Researcher: The target is dTTP/UTP pyrophosphatase from Lentisphaerota.

Target sequence: MPCMRKLILASASARRRYLLLEMGVPFELAPADVAEISDAVYAPNVSFLNAIAKAEKIASERPLELVLGADTVIELGGHILGKPNDDAHAAEMLALLSGREHFVVTAVCLRRLSDSVFCLFGEATRVRFKRLSRELIAEYLRKVHTLDKAGAYAIQEHGDMIVERIDGPLDNVIGLPCDKLGKALRALRFIS

Starting minibinder sequence: MRRRRDDDDFYLFPILIRRPDGEIVVPDDDPEPDDDDEVVTLRIRTSDGAEFTVTVIRRPARR

Co-folded model of the target and the binder:
Amino acid sequence: MPCMRKLILASASARRRYLLLEMGVPFELAPADVAEISDAVYAPNVSFLNAIAKAEKIASERPLELVLGADTVIELGGHILGKPNDDAHAAEMLALLSGREHFVVTAVCLRRLSDSVFCLFGEATRVRFKRLSRELIAEYLRKVHTLDKAGAYAIQEHGDMIVERIDGPLDNVIGLPCDKLGKALRALRFIS
Amino acid sequence: MRRRRDDDDFYLFPILIRRPDGEIVVPDDDPEPDDDDEVVTLRIRTSDGAEFTVTVIRRPARR
Repeated sequence: MPCMRKLILASASARRRYLLLEMGVPFELAPADVAEISDAVYAPNVSFLNAIAKAEKIASERPLELVLGADTVIELGGHILGKPNDDAHAAEMLALLSGREHFVVTAVCLRRLSDSVFCLFGEATRVRFKRLSRELIAEYLRKVHTLDKAGAYAIQEHGDMIVERIDGPLDNVIGLPCDKLGKALRALRFIS
Repeated sequence: MRRRRDDDDFYLFPILIRRPDGEIVVPDDDPEPDDDDEVVTLRIRTSDGAEFTVTVIRRPARR
């Protein structure tokens, strides 16, 4: 009987690890250390290029393995919101998102060099914020560490304080579009 | 589960798959862009020299 193949997760994200565990997909962690772009004009370009770069980096080191690279960006009004520099910047980002809709765009690349497998997909989820007072923003930032998070928020941590409505897949906002990932892995015959 | 709300979606993403036998599969039946949609074409070159074109459709919010 052949050994079970493992997916290589080229991400340091604990949220993506959790989502893969929930899917029941066996995997191993191999975080990619690549220079990420964050200032391009269009969110899908940024997320796709970063996801590809992460997957290609680890696939070059592990050419026999199927590697998953992913990247998540926030887009508001055609502009990408990155990670805040400090708490003051985080408060500015939350105020900017207040009472508005934005997109969370996640791109995924599946890559295996040995047999030239390449898979690319993305997902966008529309998120509406409540109107946020300065006092609520300050309270949220005391409860949630946001400096490592695009848009200065994490939906799974006190999301009810700031989010009014989500239109689209929640797991995409968390970090992976799991329905599309499952479909892609089946199409690659990596899972049944 | 696949969710598509045509009247609410701002982005439509195809799935591009190249299998070990070299077959390219696009397993999604997304609607055609209309005149109000923004269409972005991404040209992707892989490290082994293959080139792919991916089309992403942005649908504006309805008024």

Modeller: All structures and binding effects discussed here are computed predictions, not measurements.

Researcher: The first step makes two replacements in the binder, p.Val54Met and p.Arg58Phe. Is this variant predicted to be a stronger binder?

Modeller: Yes, far stronger. Both positions lie on the binder's fifth strand. Val54 rests against target Leu120, and the longer methionine also reaches target Phe48, plausibly filling out a hydrophobic patch. Position 58 gives up packing with target Tyr42 and a salt bridge to Glu75, finding no steady partner here. Neither replacement can be credited alone. Both carry forward into the parent, the best design so far, on which each step builds.

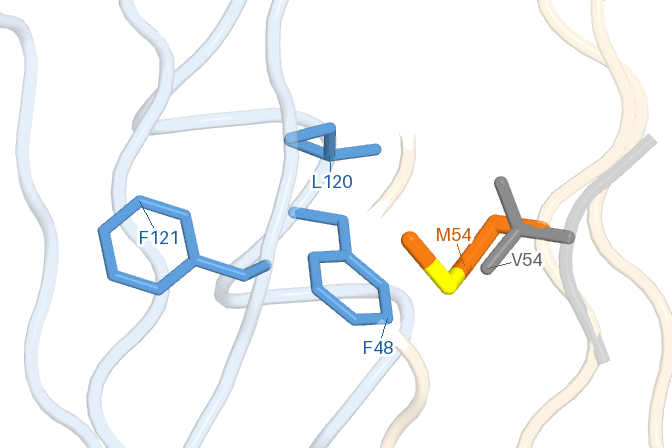
Binder p.Val54Met, with the old side chain gray, the new one orange, and target Phe48, Leu120 and Phe121 blue. Dashes in these pictures mark polar contacts in a single prediction; only those that persist from model to model count as bonds in the text.

Researcher: Which better describes the prediction for p.Arg18Gln: stronger than the parent, or weaker?

Modeller: Much weaker, so the parent stays. On the binder's second strand, Arg18 lies against target Ser116 and hydrogen-bonds to its backbone. Glutamine keeps only the backbone pairing with target Phe118. The Ser116 contacts seem to outweigh any repulsion between this arginine and nearby target Arg111.

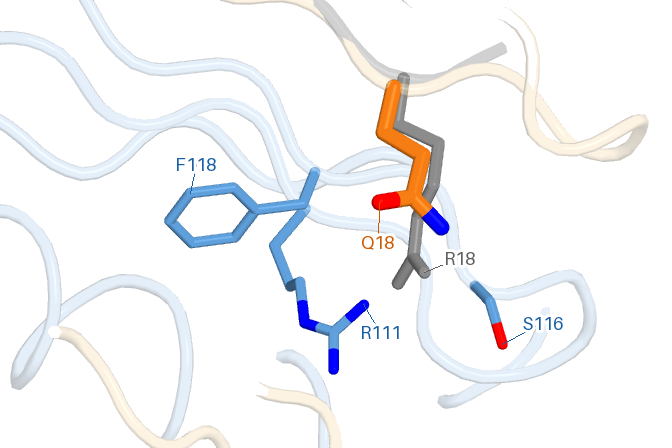
Binder p.Arg18Gln with target Arg111, Ser116 and Phe118.

Researcher: Can p.Val40Asn out-bind the parent?

Modeller: Yes, it is predicted to, and it becomes the new parent. Like valine, asparagine at this fourth-strand position sits against target Tyr42, but it adds a hydrogen bond to target Asn45. That polar match probably explains the gain, even though some packing elsewhere is lost.

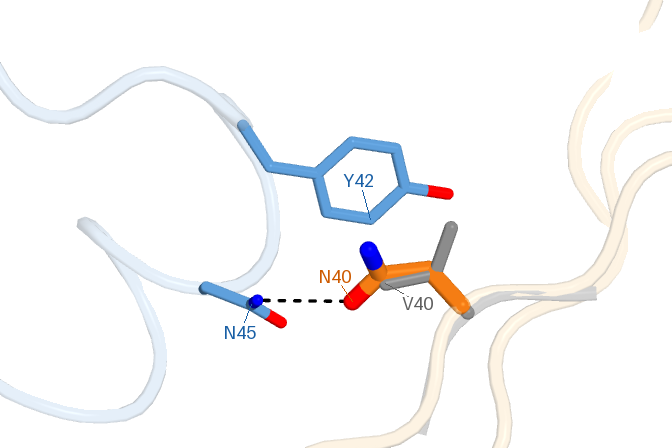
Binder p.Val40Asn beside target Tyr42 and Asn45.

Researcher: Would p.Asp29Ser with p.Asp48Ser bind better or worse than the parent?

Modeller: Far worse, by prediction, and neither is kept. Both binder loop aspartates form salt bridges, Asp29 with target Lys183 and Asp48 with target Arg111. Ser29 has no stable contact, while Ser48 hydrogen-bonds to Arg111 but loses the bond to target Ser116. Removing charges that complement the target is the likely cost, though the two effects cannot be separated.

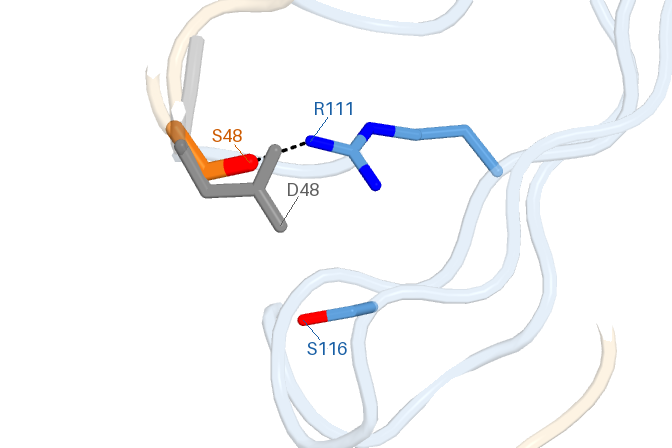
Binder p.Asp48Ser with target Arg111 and Ser116.

Researcher: Is predicted binding preserved, improved or reduced following p.Pro14Arg, p.Ile15Arg and p.Asp48Leu?

Modeller: Reduced, so the parent stands. Binder loop position 14 only grazes the target either way, and second-strand position 15 still meets target Phe121. Leu48 trades the salt bridge with target Arg111 and the hydrogen bond to Ser116 for packing against target Glu56 and Leu113, plus a backbone hydrogen bond to Glu56. That may be a poor exchange, but the arginines could also contribute.

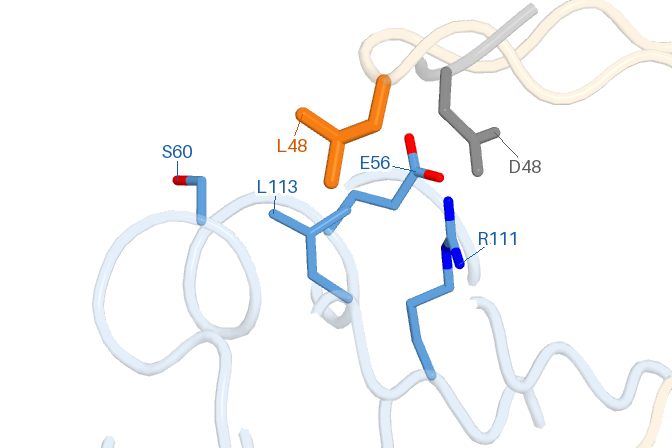
Binder p.Asp48Leu near target Glu56, Arg111 and Leu113, with the old binder laid onto the new pose.

Researcher: After p.Phe10Lys, p.Phe13Ile and p.Pro14Asp, does binding go down?

Modeller: Yes, predicted binding falls sharply, and the set is dropped. The variant cannot be placed reliably on the target, so its contacts are unknown. In the parent, positions 10 and 14 hardly touch the target, whereas loop residue Phe13 nestles among target Pro44, Phe48, Val105 and Gly122 through Ala124. Losing that ring is a reasonable suspect.

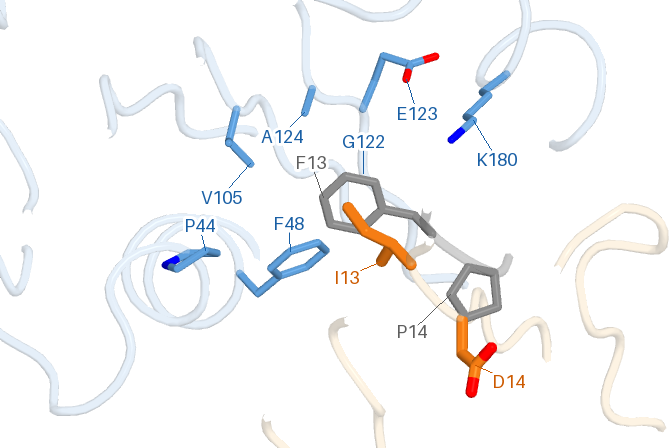
Binder p.Phe13Ile and p.Pro14Asp with target residues including Pro44, Phe48, Val105 and Ala124.

Researcher: Is the p.Leu16Tyr variant a stronger binder?

Modeller: No, it is predicted to be weaker and is set aside. On the binder's second strand, Leu16 both packs against target Leu120 and pairs with its backbone. Tyrosine retains the pairing but leans on target Phe118 instead. The bulkier ring may fit less well, though contacts also change elsewhere.

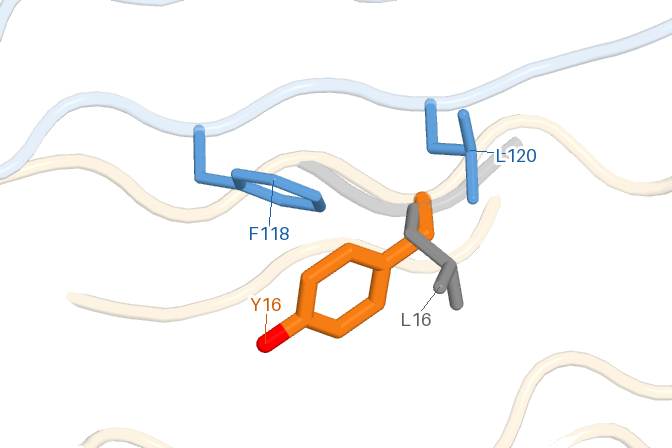
Binder p.Leu16Tyr with target Phe118 and Leu120.

Researcher: Do p.Leu16Ile and p.Asp48Asn together make a stronger binder than the parent, or a weaker one?

Modeller: A much weaker one in the prediction, so both are discarded. Binder Ile16 keeps the backbone bond to target Leu120 but loses the packing. Binder Asn48 hydrogen-bonds to target Arg111 and Ser116 but cannot form a salt bridge. These conservative replacements suggest that branching at 16, charge at 48, or both matter.

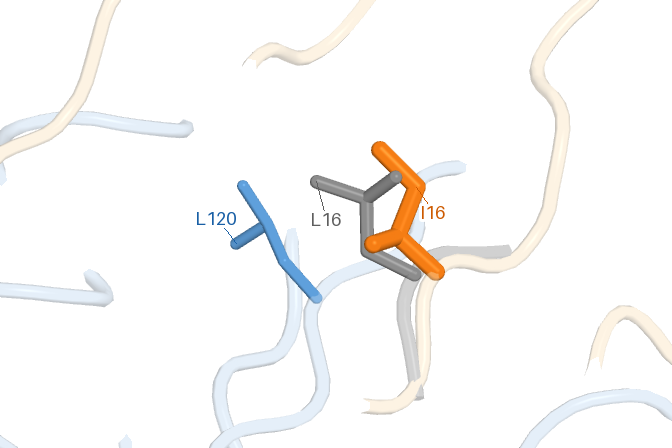
Binder p.Leu16Ile beside target Leu120.

Researcher: Can a variant with p.Tyr11Leu, p.Ile15Glu and p.Phe52Tyr out-bind the parent?

Modeller: No, it is predicted to fall far short. On the binder's first strand, Tyr11 contacts target Pro44, Glu75, Phe103 and Ala124, hydrogen-bonding to Glu75. Leucine, lacking both ring and hydroxyl, reaches only Pro44 and Ala124. Binder positions 15 and 52 still meet target Phe121 and Phe118, respectively, so position 11 shows the clearest loss without being the proven cause.

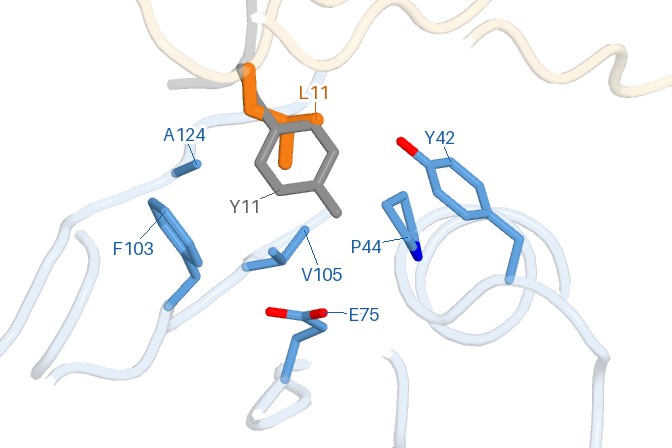
Binder p.Tyr11Leu with target residues including Pro44, Glu75, Phe103 and Ala124.

Researcher: Would p.Asp8Glu with p.Pro20Asp bind better or worse?

Modeller: Neither; predicted binding is about the same, and the parent stays. Both are binder loop positions. Asp8 only brushes target Arg126, while the longer glutamate forms salt bridges with target Arg126 and Arg165 but also approaches acidic Glu101 and Asp167. Binder Asp20 loses proline's contact with target Val117 and puts negative charge beside target Asp115. Gains and penalties may cancel.

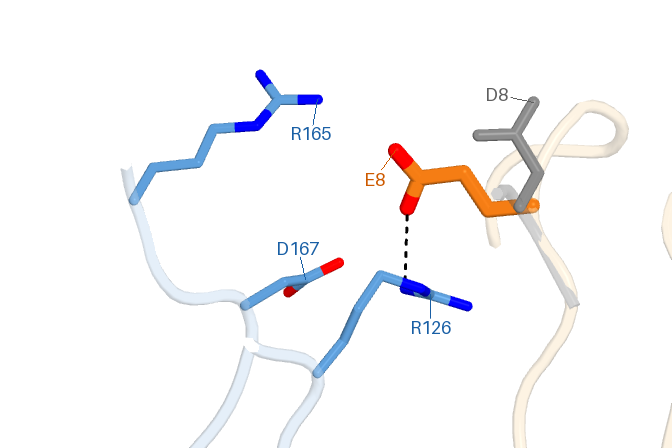
Binder p.Asp8Glu with target Arg126, Arg165 and Asp167.

Researcher: Following p.Asp7Val and p.Leu42Gln, is modelled binding preserved, improved or reduced?

Modeller: Preserved, with no change of parent. Binder loop position 7 has no lasting contact either way. On the fourth strand, Leu42 lies against target Asn45, Phe48 and Leu49. Glutamine keeps the Leu49 contact and hydrogen-bonds to Asn45, perhaps compensating for the lost packing.

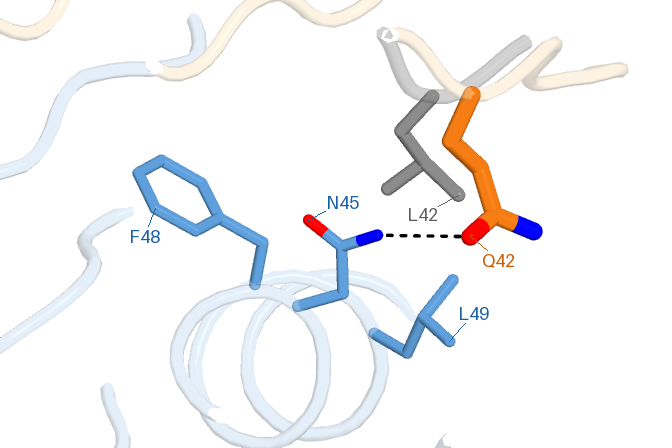
Binder p.Leu42Gln with target Asn45, Phe48 and Leu49.

Researcher: Does predicted binding drop after p.Leu16Asp, p.Leu42Phe and p.Phe52Ile?

Modeller: Yes, steeply, and none is kept. Binder Phe42 and Ile52 retain their predecessors' partners, but Asp16 loses both packing and backbone pairing with target Leu120. A carboxylate is poorly suited to this hydrophobic stretch and may disrupt the strand pairing, although this step does not isolate it.

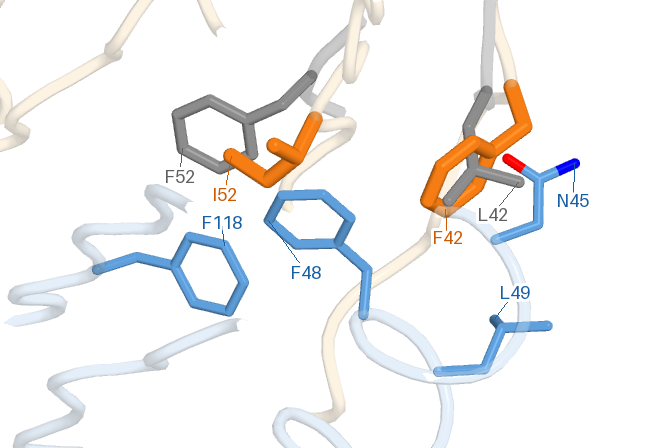
Binder p.Leu42Phe and p.Phe52Ile with target Asn45, Phe48, Leu49 and Phe118.

Researcher: Is the variant carrying p.Phe13Glu and p.Arg19Asp a stronger binder?

Modeller: No, it is computed to be far weaker. Binder Glu13 holds none of phenylalanine's contacts, and Asp19 loses arginine's hydrogen bond to the backbone of target Ala187. The binder shifts, and its Tyr11 loses the bond to target Glu75. This again suggests that the largely nonpolar site around position 13 favors the ring, though either replacement could contribute.

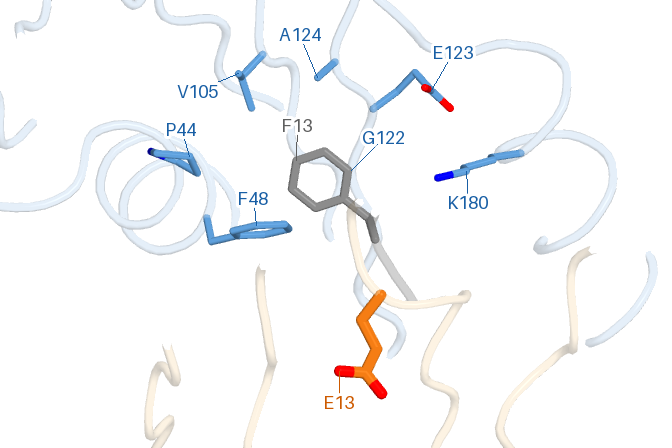
Binder p.Phe13Glu with target residues including Pro44, Phe48, Val105 and Ala124.

Researcher: With p.Ile17Val, p.Asn40Glu and p.Phe58Val, is the binder expected to be stronger or weaker than the parent?

Modeller: Much weaker. Binder Val17 still touches target Leu188 and adds Ala187. Binder Glu40 stays against target Tyr42 but loses the Asn45 hydrogen bond. Binder Phe58 rests on target Phe103 in this parent, a contact the smaller valine lacks. The losses at 40 and 58 are plausible causes, but their shares are unknown.

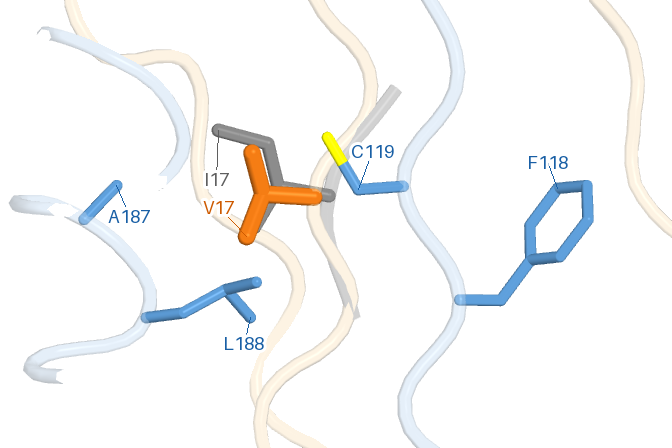
Binder p.Ile17Val with target Phe118, Cys119, Ala187 and Leu188.

Researcher: Can p.Tyr11Arg alone out-bind the parent?

Modeller: No, its predicted binding falls far short. Arginine might look like a partner for target Glu75, yet it settles into no steady contact. Tyrosine's hydrogen bond to Glu75 disappears along with its packing, including that against target Pro44, Phe103 and Ala124. As with leucine, the inference is that this site prefers an aromatic ring bearing a hydroxyl.

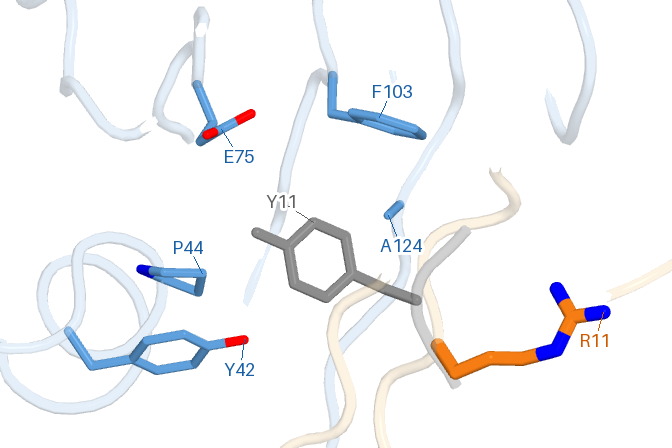
Binder p.Tyr11Arg with target Tyr42, Pro44, Glu75, Phe103 and Ala124.

Researcher: Would the variant with p.Asp9Tyr, p.Pro20Asn and p.Asp48Tyr bind the target better or worse than the parent?

Modeller: Far worse in the prediction, leaving the parent unchanged. No trustworthy bound arrangement emerges, so new contacts cannot explain it. The replacements put the parent's loop contacts at risk: binder Asp9 with target Arg126, Pro20 with target Asp115 and Val117, and Asp48 with target Arg111 and Ser116.

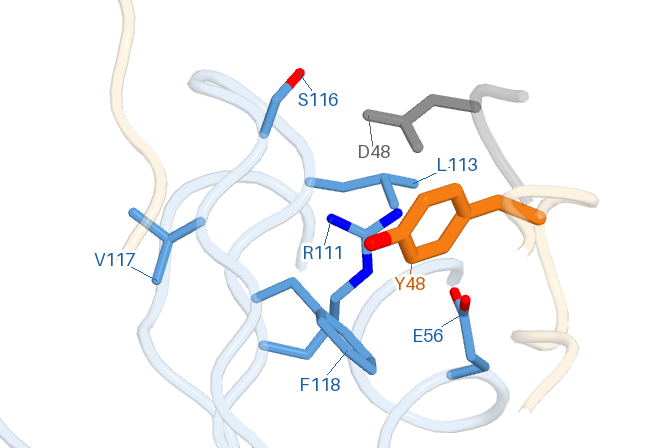
Binder p.Asp48Tyr near target Glu56, Arg111, Leu113 and Ser116, with the variant laid onto the parent's pose.

Researcher: Is predicted binding preserved, improved or reduced following p.Asp9Pro, p.Pro27Leu and p.Ala50Gln?

Modeller: Improved, and all three enter the parent. Binder Pro9 keeps the backbone hydrogen bond to target Arg126 and adds packing against target Phe103; it may also stiffen the loop. On the binder's third strand, Leu27 just skims target Lys183 and Ala187, while fifth-strand position 50 still has no steady contact. Proline offers the most visible explanation, but is not tested alone.

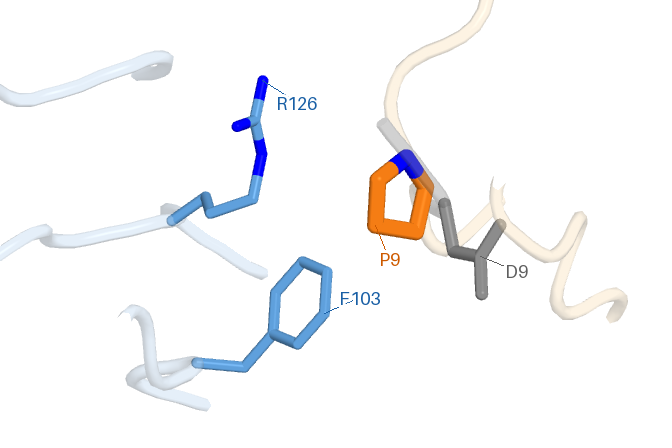
Binder p.Asp9Pro with target Phe103 and Arg126.

Researcher: After p.Phe10Tyr and p.Val56Thr, does binding go down?

Modeller: No, it is predicted to stay level, and neither is adopted. Either ring at binder position 10 scarcely meets target Phe103. On the fifth strand, Thr56 keeps valine's contact with target Phe48 and adds packing and a hydrogen bond with target Tyr42. Binder Met54 loses its Phe48 contact, which may offset that gain.

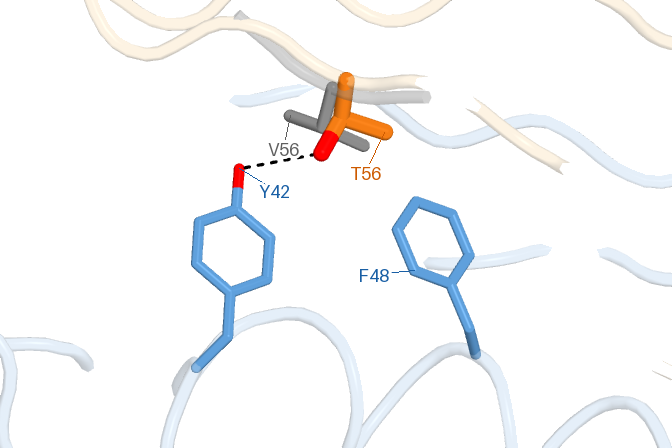
Binder p.Val56Thr with target Tyr42 and Phe48.

Researcher: Which design is best overall?

Modeller: The one carrying p.Asp9Pro, p.Pro27Leu, p.Val40Asn, p.Ala50Gln, p.Val54Met and p.Arg58Phe. It is predicted to bind far better than the starting design, with a confidently modelled interface.

Final sequence: MRRRRDDDPFYLFPILIRRPDGEIVVLDDDPEPDDDDEVNTLRIRTSDGQEFTMTVIFRPARR

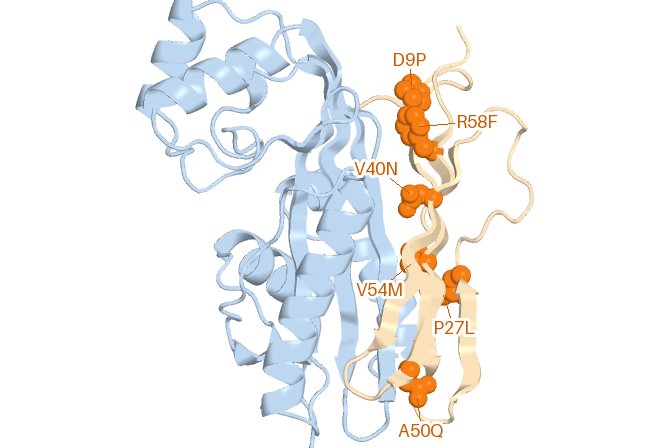
The whole final complex, with the target pale blue, the binder pale orange and side chains that differ from the start as orange spheres.

Researcher: What does this target want from a binder?

Modeller: The predictions favor a strand that pairs with the target's backbone, through binder Leu16 to target Leu120 and binder Arg18 to target Phe118, with the arginine also reaching target Ser116. They favor aromatic anchors: binder Tyr11 hydrogen-bonding to target Glu75, and binder Phe13 among target Pro44, Phe48 and Val105. Polar partners should match, with a neutral amide at binder position 40 for target Asn45 and an aspartate at 48 for target Arg111. Extra nonpolar contact, from binder Met54 to target Phe48 and binder Pro9 to target Phe103, accompanies predicted gains.

Single replacements support the preferences at 11, 16, 18 and 40; the rest are inferred from combinations. Binder positions 42 and 56 appear to tolerate polar side chains that find a hydrogen bond. The predictions argue against removing the rings at 11 and 13, placing charge at 11, 13 or 16, reshaping Leu16, swapping Arg18 for glutamine, or neutralizing Asp48.